User: How can a nanobody grip a site where greasy helical side chains lie beside loops with exposed backbone and polar groups? The target is FabG1, a bacterial 3-oxoacyl-[acyl-carrier-protein] reductase.

Target sequence: MNCAGIAPAVKTVGKDGAHPLAVFSKVVTVNLVGTFNMIRLAAEAMSRNAPEATGERGVLISTASVAAYDGQIGQAAYAASKGGVVGMTLPIARDLARSGIRNMTIAPGIFGTPMLFAMPQEVQDALAAGVPFPSRLGTPADYAKLVQQILTNEMLNGEVIRLDGAIRLAPK

Starting nanobody: QLQLVESGGGLVQAGGSMRLSCAASGTIDVPYWGWHRQAPGKQRELVAKIYDKITEYDDSVKGRFTISRDNTKNTVYLQMNSLKVEDTAVYYCAAASSIFSSGFYWGQGTQVTVSS

Here is the predicted structure of the unmutated complex.
Amino acid sequence: MNCAGIAPAVKTVGKDGAHPLAVFSKVVTVNLVGTFNMIRLAAEAMSRNAPEATGERGVLISTASVAAYDGQIGQAAYAASKGGVVGMTLPIARDLARSGIRNMTIAPGIFGTPMLFAMPQEVQDALAAGVPFPSRLGTPADYAKLVQQILTNEMLNGEVIRLDGAIRLAPK
Amino acid sequence: QLQLVESGGGLVQAGGSMRLSCAASGTIDVPYWGWHRQAPGKQRELVAKIYDKITEYDDSVKGRFTISRDNTKNTVYLQMNSLKVEDTAVYYCAAASSIFSSGFYWGQGTQVTVSS
């Protein structure tokens, strides 16, 4: 599972001056506006489903990041975009309640992705060691287990779940 | 947008040395650099990589090639010593700005030809 959309690392003020606003805007547009666009279209389609016995018509699951909470140096745009996904979770769930549509967000920690596996092994080992428990990188299986619980447990609604082994990101 | 500008390739005799450079444009910090190569008729292969100060090398070049970086110039180097004819390839630099990135930025490639 890949928890990144676009994530350029740009300081608020760098040696070439202030953060280019266009770069910030693009990150927000791709990661946040793009996520909401998918949510709104999927919710409209789900509203046409016949309800199940409980009244449920569907469930939406979006991916944020622990960077929404523990953002690192250079991540203002990325953290803002993922923080927006976190922040819109509850109001969307409340909007869709009468339609029987649930809305959930998963905030993954450090997961084994193709980018991460390209790093030197010592870097991968150090990141894994930094996860309190389990002391390893997250996997697609970890994510899938939580998705399955969300799909089968209707009381999970309007919430953001950090799936991260209790990691808290260092400043850099 | 990260842009990579490569330099340093060319023709060299076996046993010789050559240094490749790759500079990233802009103010983006680049924690990860890699050098890859593609010989004629072969798949592109990783040669060396560096994350911060931690390096890793393909076994075929270990002891002969050294990757290094200059953070003040946002530049990575590949020092190639004791060159062999089998090192002949197009060499590409790769960069990533964070572990959360979805892919690498690539240079255009530079030809290294080792003659016997």

Advisor: It has to cover nonpolar surface while finding partners for any polar groups it takes out of water. All the structures and binding effects discussed here are computed predictions, with no laboratory measurement behind them. Residues are numbered sequentially along each chain, without an antibody numbering scheme.

User: Take the start as the working design, the best so far, on which each mutant is built. True or false: tyrosine in place of Ile54 would favor binding.

Advisor: False; it is predicted to disfavor binding. Ile54, in the binder's CDR2 loop, rests against target Pro120, Glu122 and Val123. A long aromatic side chain may fit poorly there, but the mutant has no reliable binding pose to confirm that.

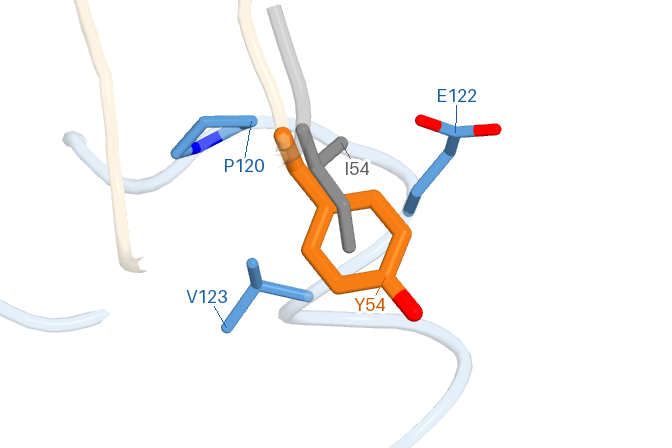
Tyrosine (orange) in place of binder Ile54 (gray), with target Pro120, Glu122 and Val123 in blue. In every panel, a dashed line is a polar contact in that particular model; only those that persist from model to model count as bonds in the text.

User: Does the mutant with phenylalanine in place of Ser98 outperform the working design?

Advisor: No, it is predicted to underperform by a wide margin. Ser98, in CDR3, only grazes target Ala7 and Met115. The ring's contacts are uncertain, but light contact by a serine need not mean there is room for something larger.

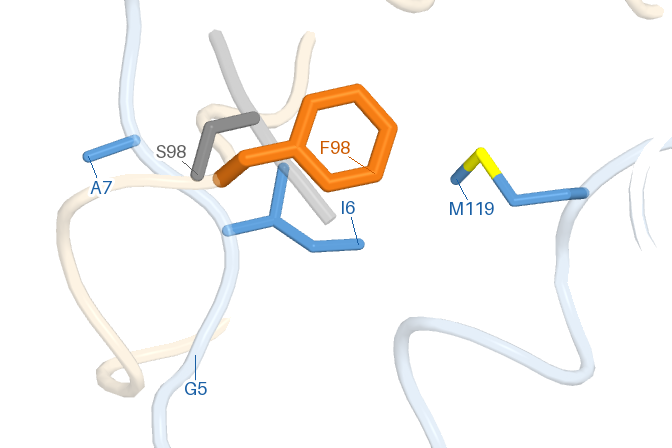
Phenylalanine in place of binder Ser98, with target Gly5, Ile6, Ala7 and Met119.

User: How does asparagine in place of Ile54 change affinity?

Advisor: It probably lowers it sharply, according to the prediction. Asparagine is close to isoleucine in size, but its amide is a poor partner for target Pro120 and Val123. Lost nonpolar packing is a plausible cause, though this complex cannot be modelled with confidence.

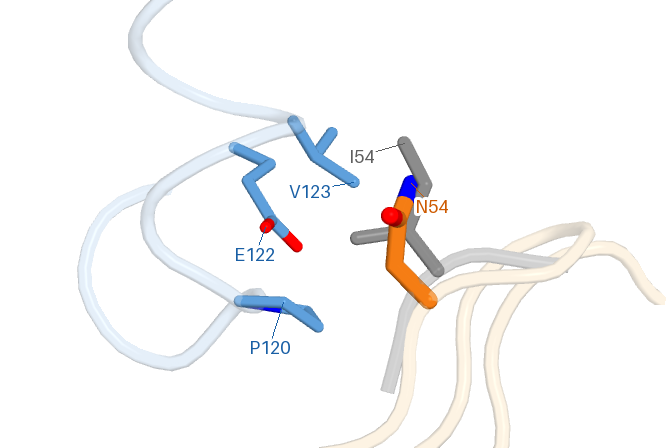
Asparagine in place of binder Ile54, with target Pro120, Glu122 and Val123.

User: What verdict would you give lysine in place of Ser97?

Advisor: Unfavorable; predicted binding goes down. This CDR3 serine brushes the target loop at Ala7, Pro8 and Ala9. Where the lysine would sit is unresolved, though a long, charged chain may be hard to accommodate so near that backbone.

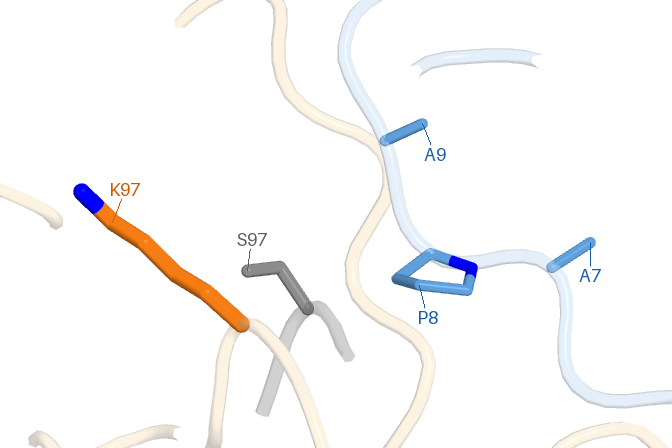
Lysine in place of binder Ser97, with target Ala7, Pro8 and Ala9.

User: Evaluate methionine in place of Ile54 against the working design.

Advisor: It is expected to underperform badly. Methionine is nonpolar too, yet yields no dependable pose. Greasiness alone therefore seems insufficient beside target Pro120 and Val123, and isoleucine's compact, branched shape may matter.

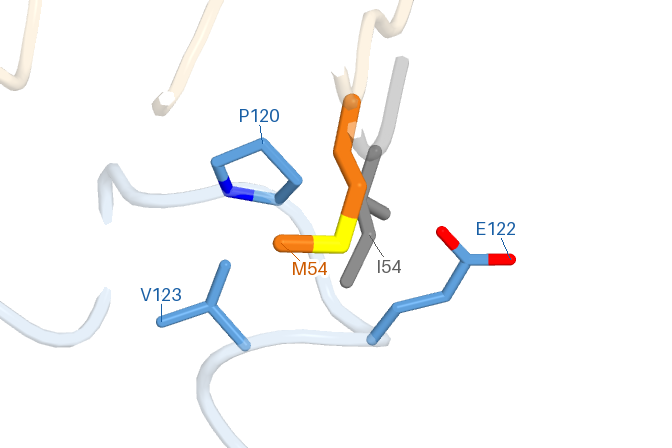
Methionine in place of binder Ile54, with target Pro120, Glu122 and Val123.

User: Explain what arginine in place of Ser102 does to binding.

Advisor: It impairs predicted binding. Ser102, in CDR3, makes only glancing contact with target Asn2 and Gly5. Neither side chain offers arginine an opposite charge, but without a trustworthy pose the cause stays open.

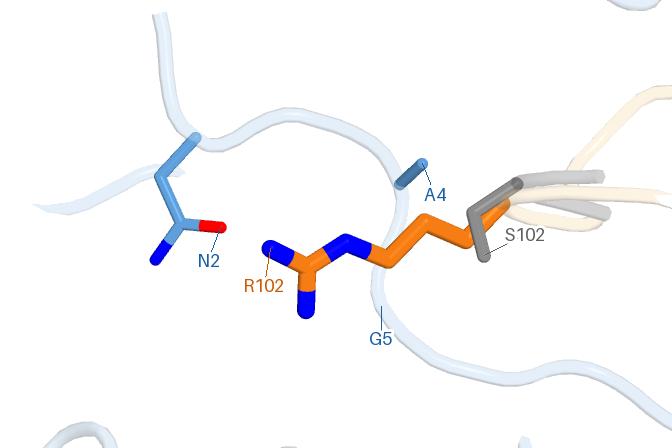
Arginine in place of binder Ser102, with target Asn2, Ala4 and Gly5.

User: True or false: methionine in place of Lys49 would favor binding.

Advisor: False; it is predicted to disfavor binding strongly. Lys49, in CDR2, lies along target Ala118, Met119 and Pro120 and hydrogen-bonds to the backbone of Ala118 and Met119. Methionine keeps a flexible chain but has no ammonium group to donate those bonds. That may explain the loss, although the mutant's placement is uncertain.

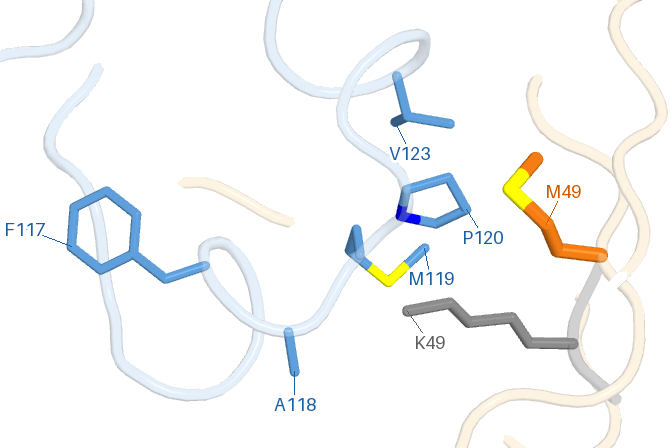
Methionine in place of binder Lys49, with target Ala118, Met119 and Pro120.

User: Does the mutant with phenylalanine in place of Ser101 outperform the working design?

Advisor: No, its computed binding is far worse. Ser101, in CDR3, sits just within reach of target Ala7 and Met115. No convincing arrangement emerges for phenylalanine, whose rigid ring may crowd this spot.

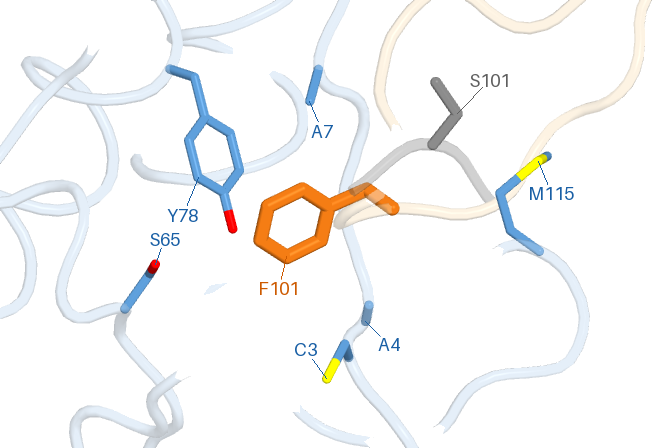
Phenylalanine in place of binder Ser101, with target Ala7, Ser65, Tyr78 and Met115.

User: How does tyrosine in place of Ser98 change affinity?

Advisor: Predicted affinity falls steeply. The serine's faint contacts with target Ala7 and Met115 give way to an uncertain pose. Phenylalanine fares similarly here, which points to aromatic bulk as the shared problem.

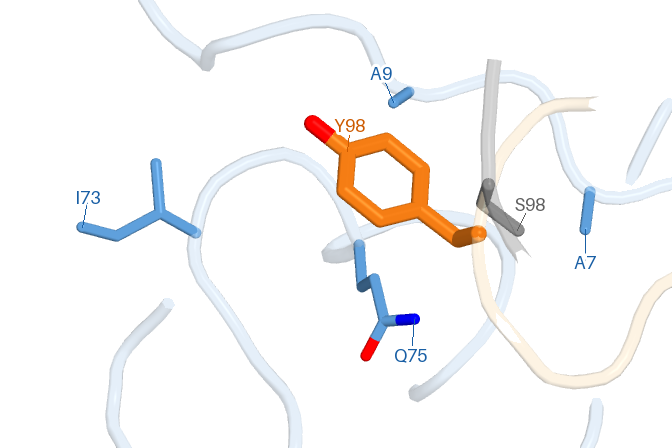
Tyrosine in place of binder Ser98, with target Ala7, Ala9, Ile73 and Gln75.

User: What verdict would you give tryptophan in place of Phe100?

Advisor: Favorable; predicted binding goes up. Phe100, in CDR3, nestles against target Gln75, Tyr78 and Leu169. Tryptophan retains the Leu169 contact and adds a hydrogen bond to target Gln72. Its indole combines a broad nonpolar face with an NH donor, which seems to suit these mixed surroundings. This mutant becomes the working design.

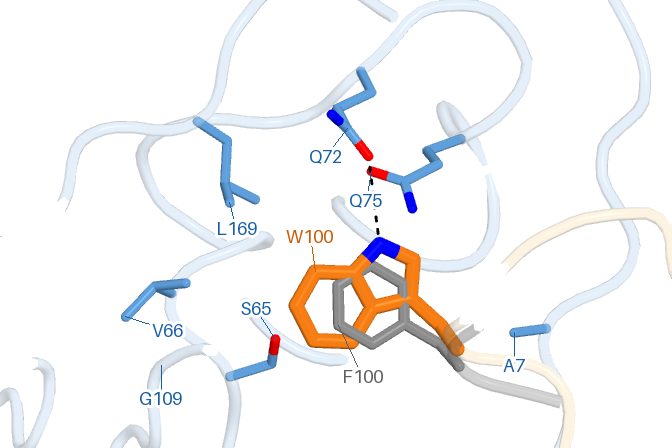
Tryptophan in place of binder Phe100, with target Gln72, Gln75 and Leu169.

User: Evaluate glutamate in place of Ser101 on that background.

Advisor: It is predicted to outperform the working design. Where serine only skims target Ala7 and Met115, glutamate settles against Ala7. Its flexible chain may supply reach without phenylalanine's bulk, and no salt bridge appears that would credit its charge. Glu101 is carried forward with Trp100.

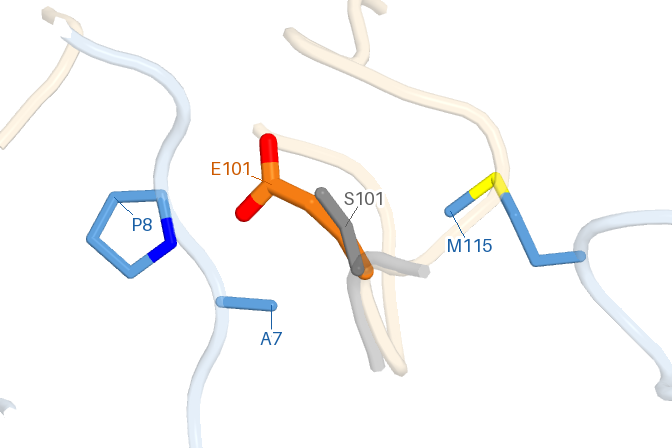
Glutamate in place of binder Ser101, with target Ala7, Pro8 and Met115.

User: Explain what alanine in place of Tyr51 does to binding.

Advisor: It impairs modelled binding. The CDR2 tyrosine spans target Met119, Pro120 and Val123, whereas alanine reaches only Pro120. Binder Trp100 picks up contacts with target Gln75 and Tyr78, but apparently these cannot make up for the missing ring. Tyr51 stays.

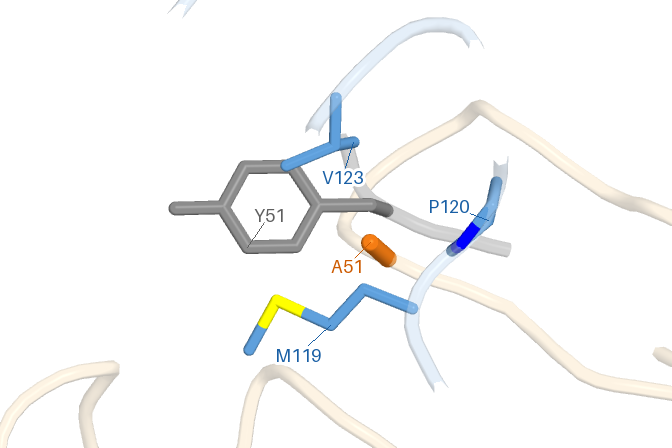
Alanine in place of binder Tyr51, with target Met119, Pro120 and Val123.

User: True or false: lysine in place of Pro31 would favor binding.

Advisor: True, in the prediction. Pro31, in CDR1, has no consistent target contact, and lysine merely grazes target Lys172, so direct contact explains little. The neighboring contacts do shift. Binder Thr27 trades target Asp16 for Pro20, binder Ile28 trades target Ala9 for Pro8, and binder Asp29 gains a backbone-to-backbone hydrogen bond with target Ala9. Removing proline's constraint may let the loop settle better. Lys31 joins the working design.

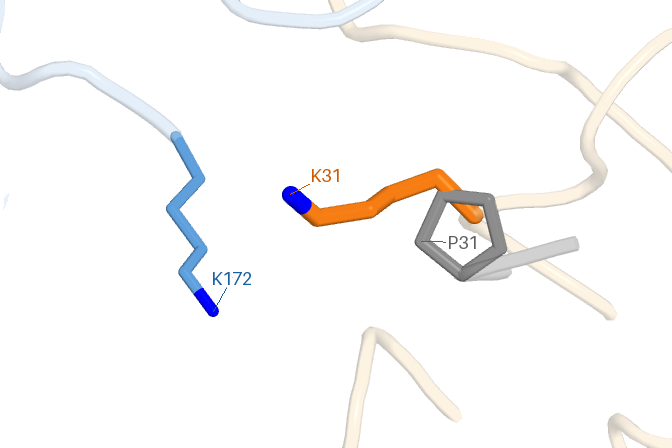
Lysine in place of binder Pro31, with target Lys172.

User: Does the mutant with tyrosine in place of Lys49 outperform the working design?

Advisor: No, it is predicted to underperform severely. Tyrosine meets target Pro120 and Val123 and hydrogen-bonds to Glu122, but gives up lysine's bond to the target's Ala118 backbone. Binder Tyr51 loses target Met119 and Pro120, and binder Ile54 also loses Pro120. Binder Tyr32 and Leu46 now reach that proline, and binder Ser98 bonds to the backbone of target Ala7, seemingly without compensating. As with methionine, losing lysine's backbone bonding is a likely cost.

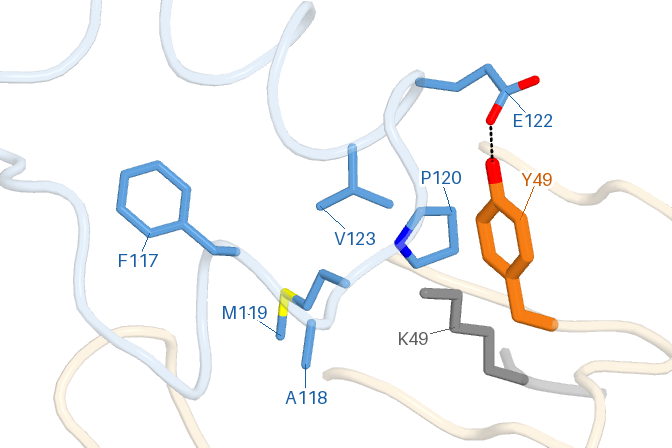
Tyrosine in place of binder Lys49, with target Ala118, Met119, Pro120, Glu122 and Val123.

User: How does methionine in place of Tyr51 change affinity?

Advisor: It is expected to lower it. Methionine still touches target Met119, Pro120 and Val123. Elsewhere, binder Phe104 gains target Met119, while binder Ile54 loses target Val123. These small changes do not clearly explain the result, but alongside the alanine mutant it suggests that a broad ring covers this patch better.

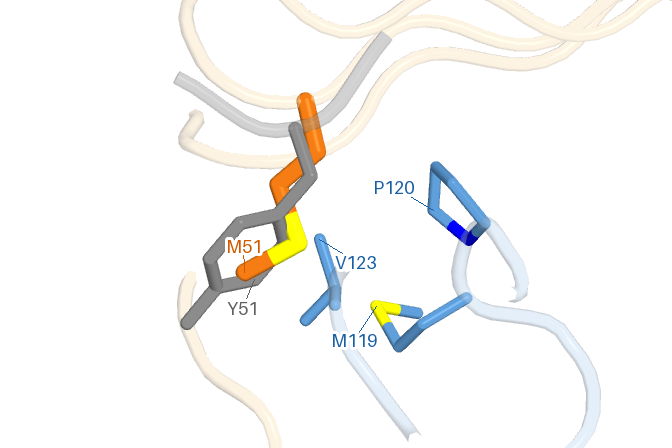
Methionine in place of binder Tyr51, with target Met119, Pro120 and Val123.

User: What verdict would you give histidine in place of Glu101?

Advisor: Unfavorable; computed binding goes down. Histidine keeps glutamate's contact with target Ala7, bonds to its backbone and also reaches target Ile6. Binder Asp29 gains packing against target Ala9, and binder Ser98 bonds to the target's Ala7 backbone. These added contacts leave the decline unexplained, though both rings tried at this position fare poorly. Glu101 stays.

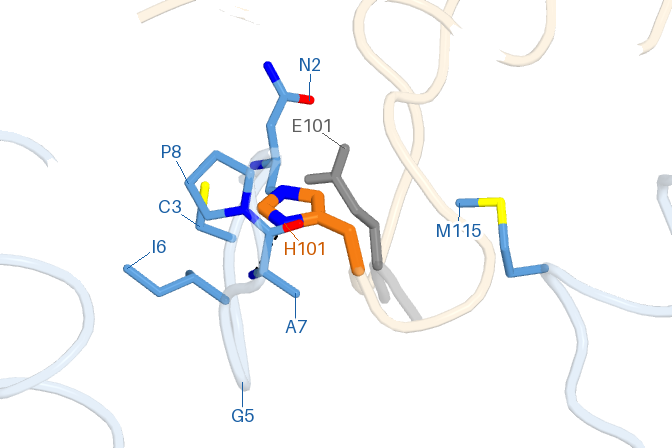
Histidine in place of binder Glu101, with target Ile6, Ala7, Pro8 and Met115.

User: Which design ranks highest overall?

Advisor: The one with lysine in place of Pro31, tryptophan in place of Phe100 and glutamate in place of Ser101. Its predicted binding is far better than the start's, and its interface is modelled with confidence.

Final sequence: QLQLVESGGGLVQAGGSMRLSCAASGTIDVKYWGWHRQAPGKQRELVAKIYDKITEYDDSVKGRFTISRDNTKNTVYLQMNSLKVEDTAVYYCAAASSIWESGFYWGQGTQVTVSS

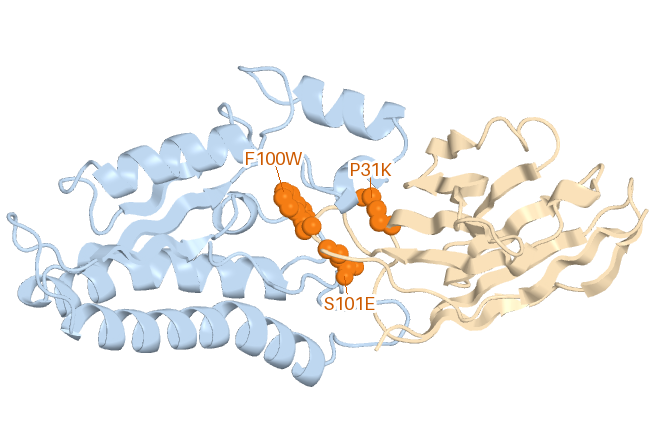
The whole final complex, with the target pale blue, the binder pale orange, and binder Lys31, Trp100 and Glu101 as orange spheres.

User: What does this target want from a binder?

Advisor: The predictions favor a closely fitted CDR2 over the target stretch from Ala118 to Val123. That means a lysine at binder position 49 to bond to backbone, a broad tyrosine ring at 51 and a compact, branched isoleucine at 54.

In CDR3, they favor an aromatic hydrogen-bond donor at 100, where tryptophan in the final complex meets target Gln72, Tyr78 and Leu169, and a flexible glutamate at 101 against target Ala7. Small serines remain preferred at 97, 98 and 102, with Ser97 ending up bonded to the backbone of target Ala7 and Ala9. Binder Ala96, Ile99 and Phe104 cover nonpolar surface around target Met115 and Leu116, though no mutant tests them. In CDR1, lysine is favored over proline at 31, perhaps for the freedom it gives the loop.

The predictions argue against aromatic bulk at 98, phenylalanine or histidine at 101, long positive side chains at 97 or 102, and giving up the backbone bonding of Lys49, even in exchange for new contacts.